# Design review: a nanobody against ribosomal protein uL24c

The target was large ribosomal subunit protein uL24c from Porphyra purpurea, and the binder was a 126-residue nanobody.

Target sequence: MKSSLIKNTVNKKVKFKKGDLVQILSGSDKKKTGEIIAIIHKTSKVIVKGINLKVEASKDLSKKVETGEITKFEAPIHSSNVMLFSQKNNISSRF

Starting binder sequence: EVQLVESGGGLVQAGGSLRLFCAASGFTFGDYSMAWLRQAPGKRREWVADIDRSGYTFYADSVKDRFTISRDNAKNTVSLQMNSLKPEDTAIYFCARAKDTVDDDGYVTRVRYGYWGQGTQVTVSS

The two are predicted to dock like this:
Amino acid sequence: MKSSLIKNTVNKKVKFKKGDLVQILSGSDKKKTGEIIAIIHKTSKVIVKGINLKVEASKDLSKKVETGEITKFEAPIHSSNVMLFSQKNNISSRF
Amino acid sequence: EVQLVESGGGLVQAGGSLRLFCAASGFTFGDYSMAWLRQAPGKRREWVADIDRSGYTFYADSVKDRFTISRDNAKNTVSLQMNSLKPEDTAIYFCARAKDTVDDDGYVTRVRYGYWGQGTQVTVSS
Repeated sequence: MKSSLIKNTVNKKVKFKKGDLVQILSGSDKKKTGEIIAIIHKTSKVIVKGINLKVEASKDLSKKVETGEITKFEAPIHSSNVMLFSQKNNISSRF
Repeated sequence: EVQLVESGGGLVQAGGSLRLFCAASGFTFGDYSMAWLRQAPGKRREWVADIDRSGYTFYADSVKDRFTISRDNAKNTVSLQMNSLKPEDTAIYFCARAKDTVDDDGYVTRVRYGYWGQGTQVTVSS
């Protein structure tokens, strides 16, 4: 393993950072744009604001009943499904 | 104590419009995401729209392009403009507040809506 390429461990599939404006390449959100709000390096996924929205009812597992709470969130998408939205997506230009 | 008071509901013909209002008190209004939820008779409570602290808005697919959520942090109010109403929009509408001021922007943007008012009835007739 030590002789294996550091490139493989450093060549993480996530080449994006928080704040990058990206465009979605596939799926039901195709062509939408959004800002990266989180990066999950372990799975090469990103969370993009407003993209892949999910809604679920919360449940109190200790009481085995629904609490009535509703949770909305952006589910992660694989970073291969996004690209920087043009060359002007440099984070320094968006402040 | 957290208080959310909905108003503006009523009976309206299909294709019509209604504007709902929510007066909020008992907390620092500008710190929280706010939402509209709805519940039709015999159905589960449904998320309709929300608006975060920065004013970004999100909508359920079923209401997108017909409904507009807004907030006024100076007046501690949330509004829902509902256009092109359909009989399927008939429900009790609840104004809701997120449980927490922050989901850290760094990792997960889960917003848990755990407080809501008594609701206001919207009835859309054919």

All structures and binding effects described here were computed, and none was measured. Numbering is sequential along each chain rather than by an antibody scheme, and residues belong to the binder unless marked as the target's.

The site centred on the target strand from Gly68 to Glu74. In the starting design, Val111 and Tyr113 of CDR3 made backbone hydrogen bonds with target Lys72 and Ile70. Framework residues Leu37 and Arg45 lay against target Ile70, and Trp47 against target Val55 and Lys72. Salt bridges joined Asp50 to target Lys72, Asp52 to target Lys49, Arg44 to target Glu66, Lys99 to target Glu69, and Arg110 to target Glu56.

## 1. Thr57 to Ala

Relative to the starting design, Thr57 to Ala seemed to leave predicted complex formation unaffected. Neither side chain at this CDR2 position held a lasting contact with the target, which may explain why the hydroxyl was dispensable. The edit was not kept.

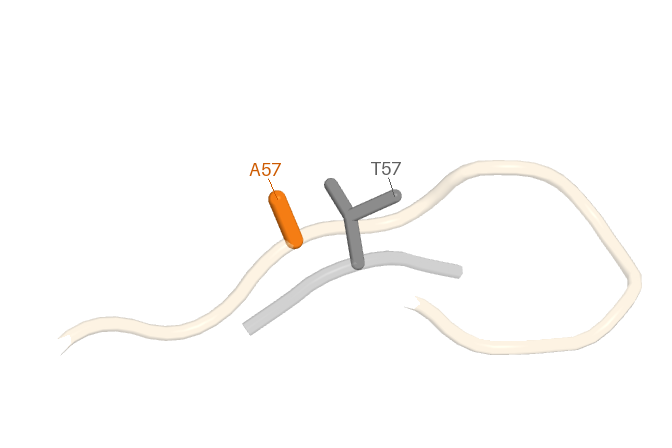
Thr57 to Ala, with the old side chain gray and the new one orange; target residues, blue in close-ups, are too distant to appear. In every panel, a dashed line is a polar contact in that particular model; only those that persist from model to model count as bonds in the text.

## 2. Tyr107 to Ile

The binder bearing Tyr107 to Ile was predicted to stick about as well as the starting design. This CDR3 tyrosine only grazed target Ile37, and isoleucine found no regular partner, so there was probably little to lose. Tyr107 stayed.

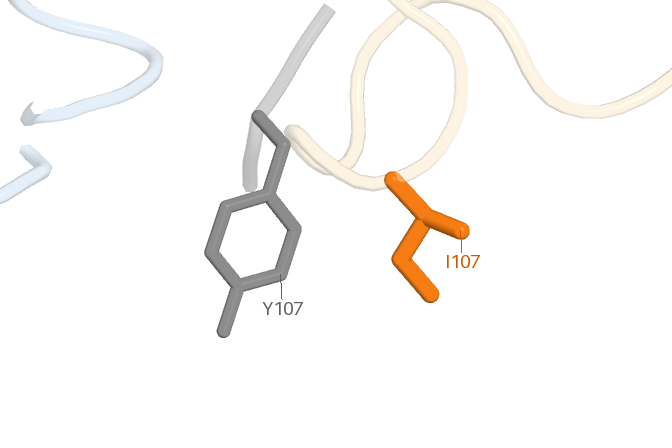
Tyr107 to Ile, with the old binder overlaid on the new pose and no target residue in range.

## 3. Tyr56 to Glu, Lys99 to Tyr, Gly106 to Trp, Arg110 to Leu

With Tyr56 to Glu, Lys99 to Tyr, Gly106 to Trp and Arg110 to Leu, predicted binding got far worse. The mutant could not be placed reliably on the target. Tyr56 had rested on target Lys49, while Lys99 and Arg110 had paired with target Glu69 and Glu56. Removing positive charges that faced glutamates was a plausible cause, though no edit was isolated.

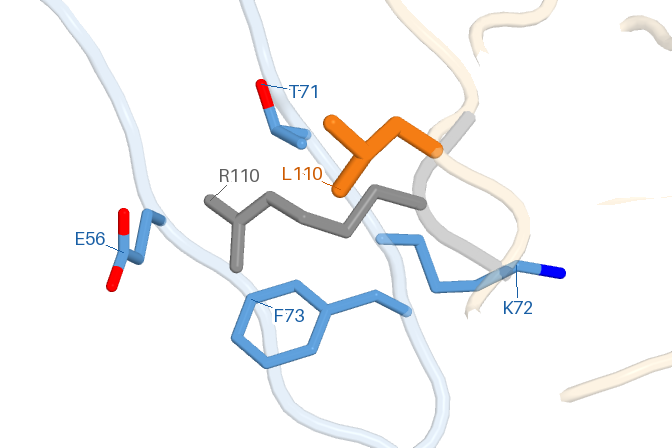
Arg110 to Leu, beside target Glu56, Thr71, Lys72 and Phe73.

## 4. Asp52 to Tyr, Asp105 to Val, Thr109 to Glu, Tyr113 to Gln

The mutant combining Asp52 to Tyr, Asp105 to Val, Thr109 to Glu and Tyr113 to Gln looked, in prediction, like a far worse binder than the starting design. No dependable pose emerged. Tyr52 could not retain the salt bridge to target Lys49, and Glu109 may have been repelled by target Glu74. Glutamine could in principle keep the backbone bond to target Ile70, so its share of the loss was especially unclear.

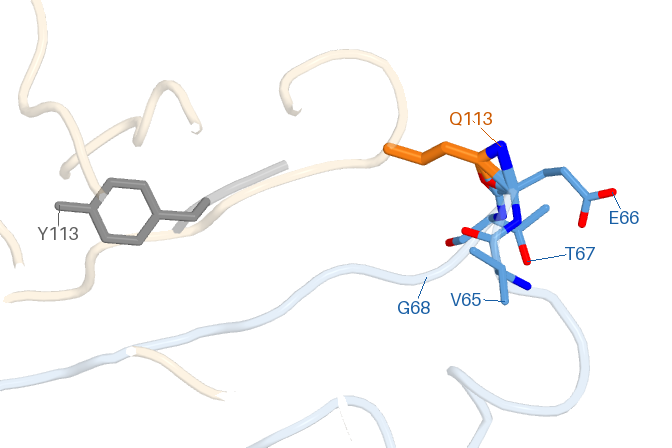
Tyr113 to Gln, with the old binder overlaid on the new pose, near target Val65, Glu66, Thr67 and Gly68.

## 5. Tyr56 to Asp, Lys99 to His, Gly106 to Gln, Thr109 to Asp

Together, Tyr56 to Asp, Lys99 to His, Gly106 to Gln and Thr109 to Asp rendered the modelled binder less sticky. Its placement was uncertain. Histidine, being mostly neutral, would be a poor substitute for lysine opposite target Glu69, and Asp109 would bring an acid near target Glu74. Either could have contributed, as could losing the ring against target Lys49.

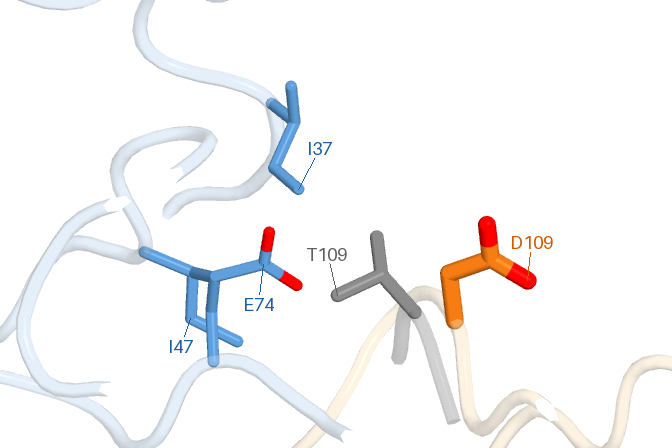
Thr109 to Asp, beside target Ile37, Ile47 and Glu74.

## 6. Val102 to Thr

Val102 to Thr brought no appreciable change in computed affinity. The swap added a hydroxyl to CDR3 while preserving the branched shape, and neither residue engaged the target consistently. The starting design remained the best design so far.

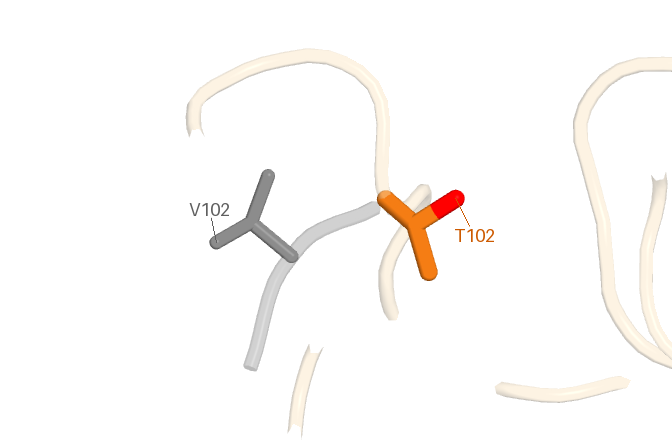
Val102 to Thr, with no target residue near enough to draw.

## 7. Thr109 to Tyr

Thr109 to Tyr seemed neither to favor nor to disfavor predicted complex formation. Both residues merely brushed target Ile37, Lys72, Phe73 and Glu74. This CDR3 position apparently had room for a ring without offering it a snug fit, and the edit was dropped.

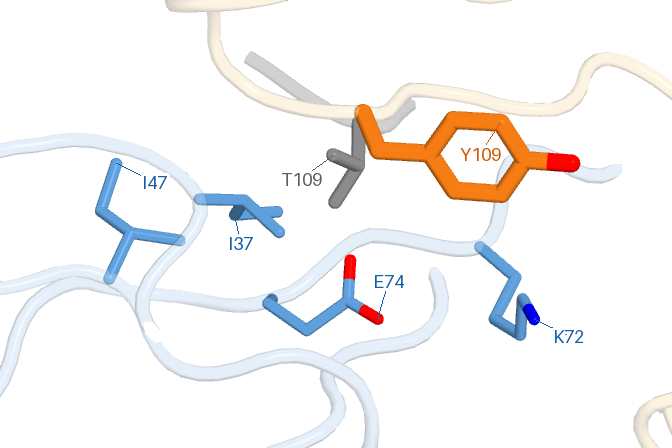
Thr109 to Tyr, beside target Ile37, Ile47, Lys72 and Glu74.

## 8. Tyr56 to Phe, Thr101 to Val

The binder bearing Tyr56 to Phe and Thr101 to Val was expected to stick about as well as the starting design. Position 56 and Asp52 both lost their hold on target Lys49, while position 101 remained unengaged. A new salt bridge from Asp105 to target Lys18 and a hydrogen bond from Tyr107 to target Glu35 may have compensated. This mutant was not adopted.

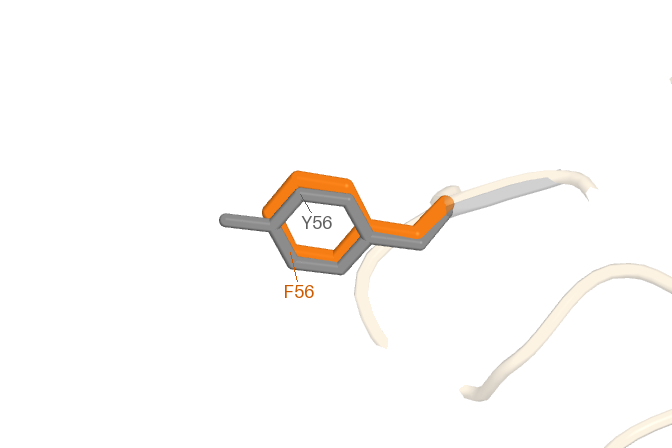
Tyr56 to Phe, with the old binder overlaid on the new pose and no target residue in range.

## 9. Asp50 to Gln

When it came to Asp50 to Gln, predicted binding got far worse. This CDR2 aspartate had lain against target Lys72 and formed a salt bridge with it, and the mutant had no trustworthy pose. Glutamine is longer and can form hydrogen bonds, but it carries no charge. Because the edit stood alone, it suggested that a short acid facing this lysine anchored the interface.

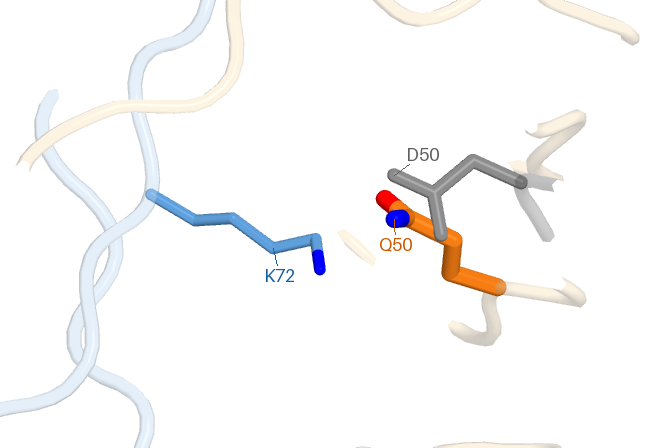
Asp50 to Gln, beside target Lys72.

## 10. Phe58 to Leu

The Phe58 to Leu mutant looked like a better predicted binder than the starting design. In CDR2, phenylalanine had touched target Lys49, Gly50 and Leu53, and leucine kept the contacts with target Gly50 and Leu53. No added contact explained the gain, though a smaller, more flexible hydrophobic side chain may have fitted this patch more comfortably. The mutant became the best design so far.

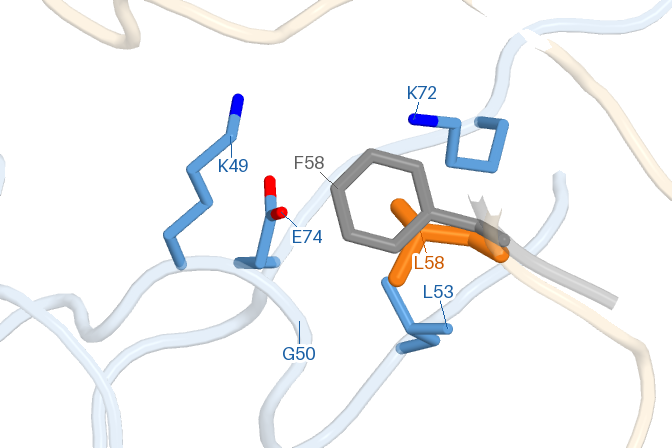
Phe58 to Leu, beside target Lys49, Gly50, Leu53, Lys72 and Glu74.

## 11. Arg53 to Tyr

Added to the Leu58 design, Arg53 to Tyr made the modelled binder no more or less sticky. Neither residue at this CDR2 position stayed in contact with the target, so removing the charge broke no steady salt bridge there. The best design so far was unchanged.

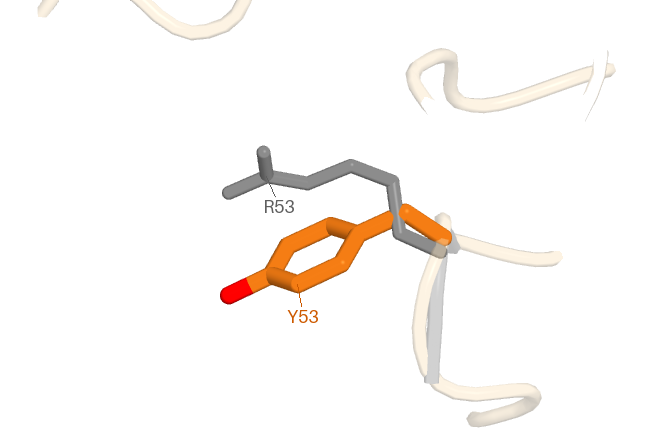
Arg53 to Tyr, with the old binder overlaid on the new pose and no target residue in range.

## 12. Arg53 to Tyr, Thr101 to Val, Asp103 to Thr, Asp105 to Gly

The combination of Arg53 to Tyr, Thr101 to Val, Asp103 to Thr and Asp105 to Gly gave a gain in predicted affinity. Of the new residues, only Gly105 reached the target, skimming its Lys18. Elsewhere, Asp104 gained a salt bridge to that lysine and the Val108 backbone bonded to target Lys49, although Arg110 parted from target Glu56.

A less acidic, more flexible CDR3 may have settled differently, but no single edit could take the credit. All four were carried forward.

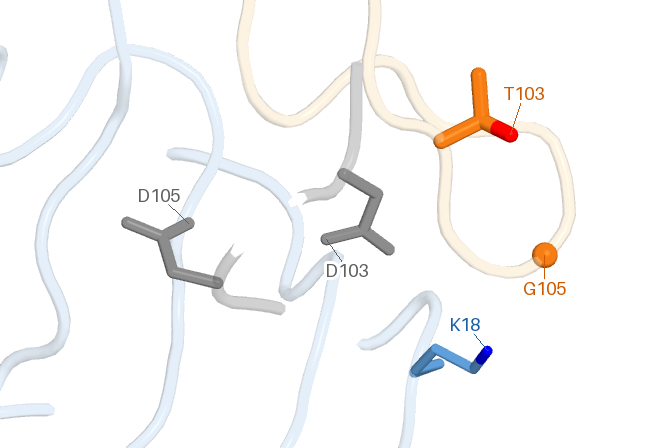
Asp105 to Gly and Asp103 to Thr, with the old binder overlaid on the new pose, near target Lys18.

## 13. Arg112 to Tyr, Gly114 to Lys

Relative to the best design so far, Arg112 to Tyr with Gly114 to Lys seemed to strongly disfavor predicted complex formation. No reliable arrangement of the complex was found. Arg112 had formed a salt bridge with target Glu69, which Gly114 lightly touched, and a positive charge two positions along evidently did not rescue the mutant. Lysine may also have crowded the neighboring backbone pairing, but the two effects could not be separated.

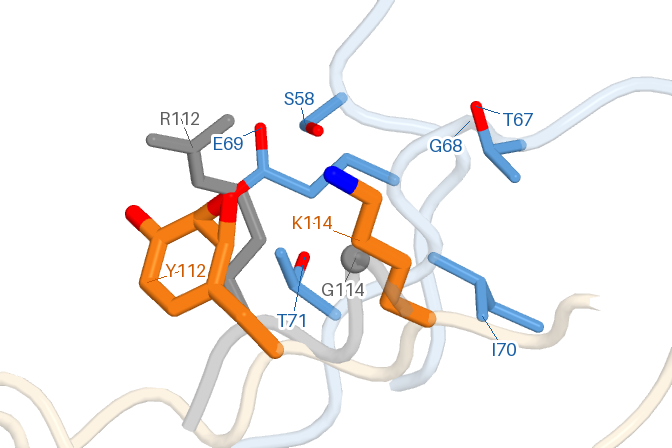
Arg112 to Tyr and Gly114 to Lys, beside target Ser58 and Thr67 through Thr71.

## 14. Tyr56 to Phe, Leu58 to Asn

The binder bearing Tyr56 to Phe and Leu58 to Asn was predicted to stick about as well as the best design so far. Phe56 stayed on target Lys49 and reached target Gly50, while position 58 shifted from that glycine to target Leu53. The pair seemed to redistribute the same surface, with a small, neutral polar residue tolerated at 58. The mutant was set aside.

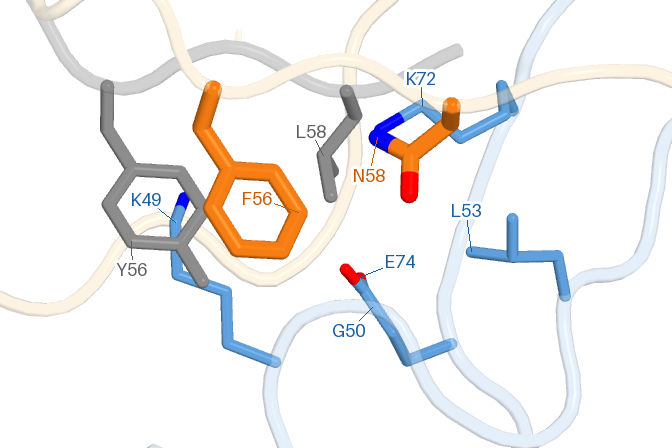
Leu58 to Asn and Tyr56 to Phe, beside target Lys49, Gly50, Leu53, Lys72 and Glu74.

## 15. Tyr56 to Phe, Gly105 to Asp

With Tyr56 to Phe and Gly105 to Asp, predicted binding stayed about where it was. The ring still lay on target Lys49, suggesting that this contact did not need the hydroxyl. The restored Asp105 found no lasting partner, and Asp104 lost its salt bridge to target Lys18. New contacts from Tyr107 to target Ala38, Ile39 and Ile40 may have offset that loss. The best design so far stood.

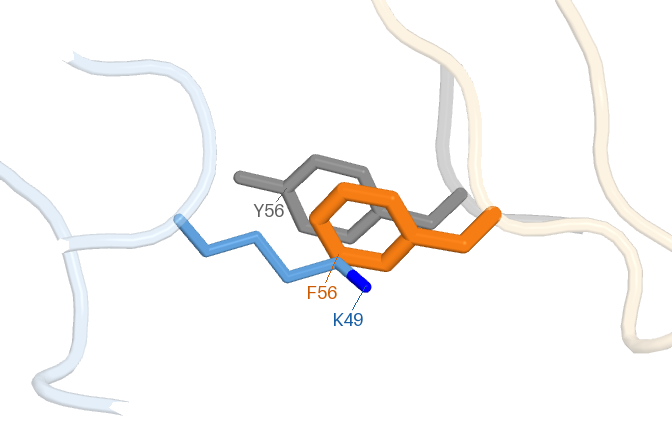
Tyr56 to Phe, beside target Lys49.

## 16. Leu58 to Glu, Gly105 to Asp

The mutant with Leu58 to Glu and Gly105 to Asp looked like a worse predicted binder than the best design so far. Glu58 hydrogen-bonded to the backbone of target Gly50, touched target Leu53 and paired with target Lys72, but it also sat close to target Glu74. Repulsion and the cost of burying a charge may have outweighed those contacts. Gly105 to Asp had been tolerated in the previous mutant, making Glu58 the likelier cause without isolating it.

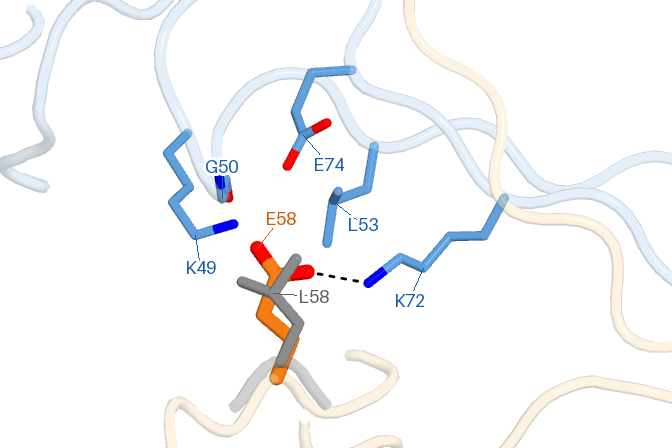
Leu58 to Glu, beside target Lys49, Gly50, Leu53, Lys72 and Glu74.

## 17. Ser33 to Tyr, Tyr56 to Phe

Ser33 to Tyr with Tyr56 to Phe rendered the modelled binder stickier. Tyr33, in CDR1, had no persistent target contact, and Phe56 remained against target Lys49. Asp52 regained its salt bridge to that lysine, Arg110 rejoined target Glu56, and Tyr107 settled against target Lys18.

Earlier mutants containing Phe56 had shown no gain, so Tyr33 may have helped indirectly by supporting the loops, though it was never tried alone. Both edits were carried forward.

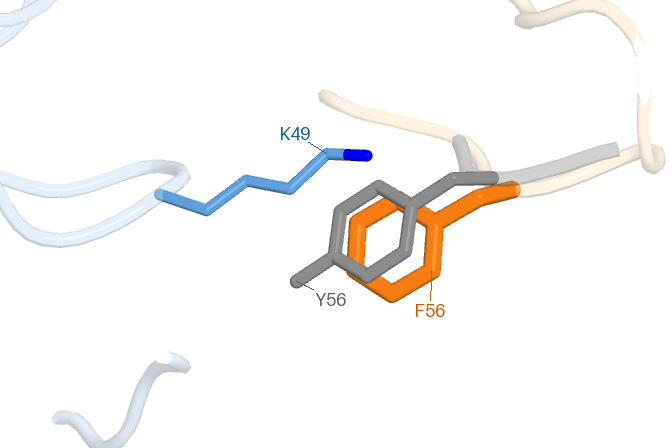
Tyr56 to Phe, with target Lys49 alongside.

## 18. Leu58 to Asn, Thr103 to Glu

Leu58 to Asn with Thr103 to Glu produced essentially no change in computed affinity. Asn58 again exchanged contact with target Gly50 for target Leu53, while Phe56 covered the glycine. Glu103 had no regular partner, which may be why its charge was tolerated. Neither edit was kept.

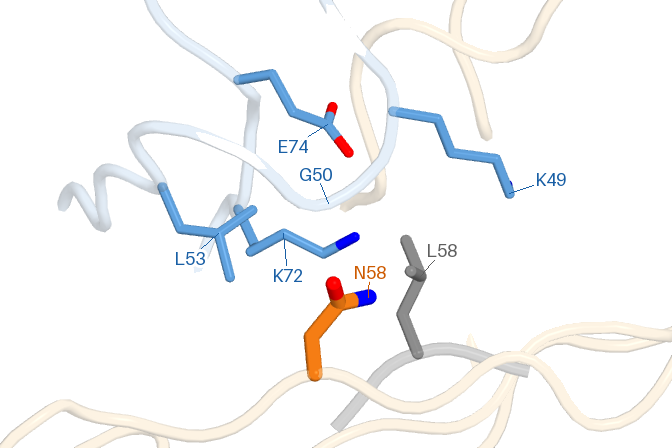
Leu58 to Asn, beside target Lys49, Gly50, Leu53, Lys72 and Glu74.

## 19. Phe56 to Ser

Relative to the best design so far, Phe56 to Ser seemed to disfavor predicted complex formation. The ring had rested against target Lys49, which serine scarcely reached. A lysine offers a long hydrocarbon stem as well as a charge, and covering it was probably what both tyrosine and phenylalanine contributed. Phe56 stayed.

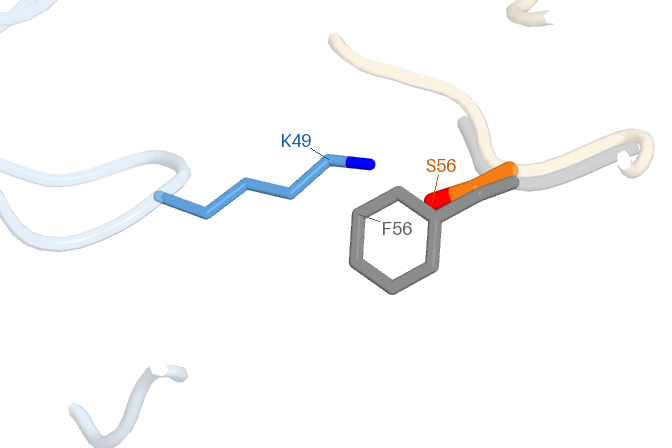
Phe56 to Ser, beside target Lys49.

## The final design and what the target wants

The best design overall was mutant 17, which carried Ser33 to Tyr, Arg53 to Tyr, Tyr56 to Phe, Phe58 to Leu, Thr101 to Val, Asp103 to Thr and Asp105 to Gly. It was predicted to bind far better than the starting design, with moderate confidence in its interface.

Final binder sequence: EVQLVESGGGLVQAGGSLRLFCAASGFTFGDYYMAWLRQAPGKRREWVADIDYSGFTLYADSVKDRFTISRDNAKNTVSLQMNSLKPEDTAIYFCARAKDVVTDGGYVTRVRYGYWGQGTQVTVSS

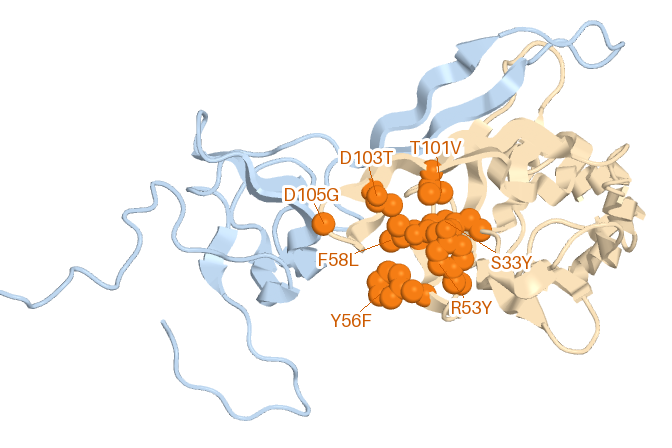
The final complex, with the target pale blue, the binder pale orange and side chains that differ from the start as orange spheres.

The predictions favored a binder that paired its backbone at 111 and 113 with target Lys72 and Ile70, while Leu37, Arg45 and Trp47 covered the hydrophobic surface of target Ile70, Leu53 and Val55. Those framework residues were never varied.

Around this core, they favored complementary charges. The clearest case was Asp50 opposite target Lys72. Support for Asp52 opposite target Lys49, Lys99 and Arg112 opposite target Glu69, and Arg110 opposite target Glu56 came from combined edits and was less direct.

In CDR2, the predictions favored an aromatic ring at 56 against target Lys49 and a modest, uncharged side chain at 58, where leucine beat phenylalanine and asparagine was tolerated. Edits with little direct contact sometimes helped in combination, perhaps by positioning neighbors such as Asp104 against target Lys18. The changes to avoid were neutralizing the paired charges, shrinking 56 to serine and, more tentatively, enlarging Gly114 or placing an acid at 58 or 109 near target Glu74.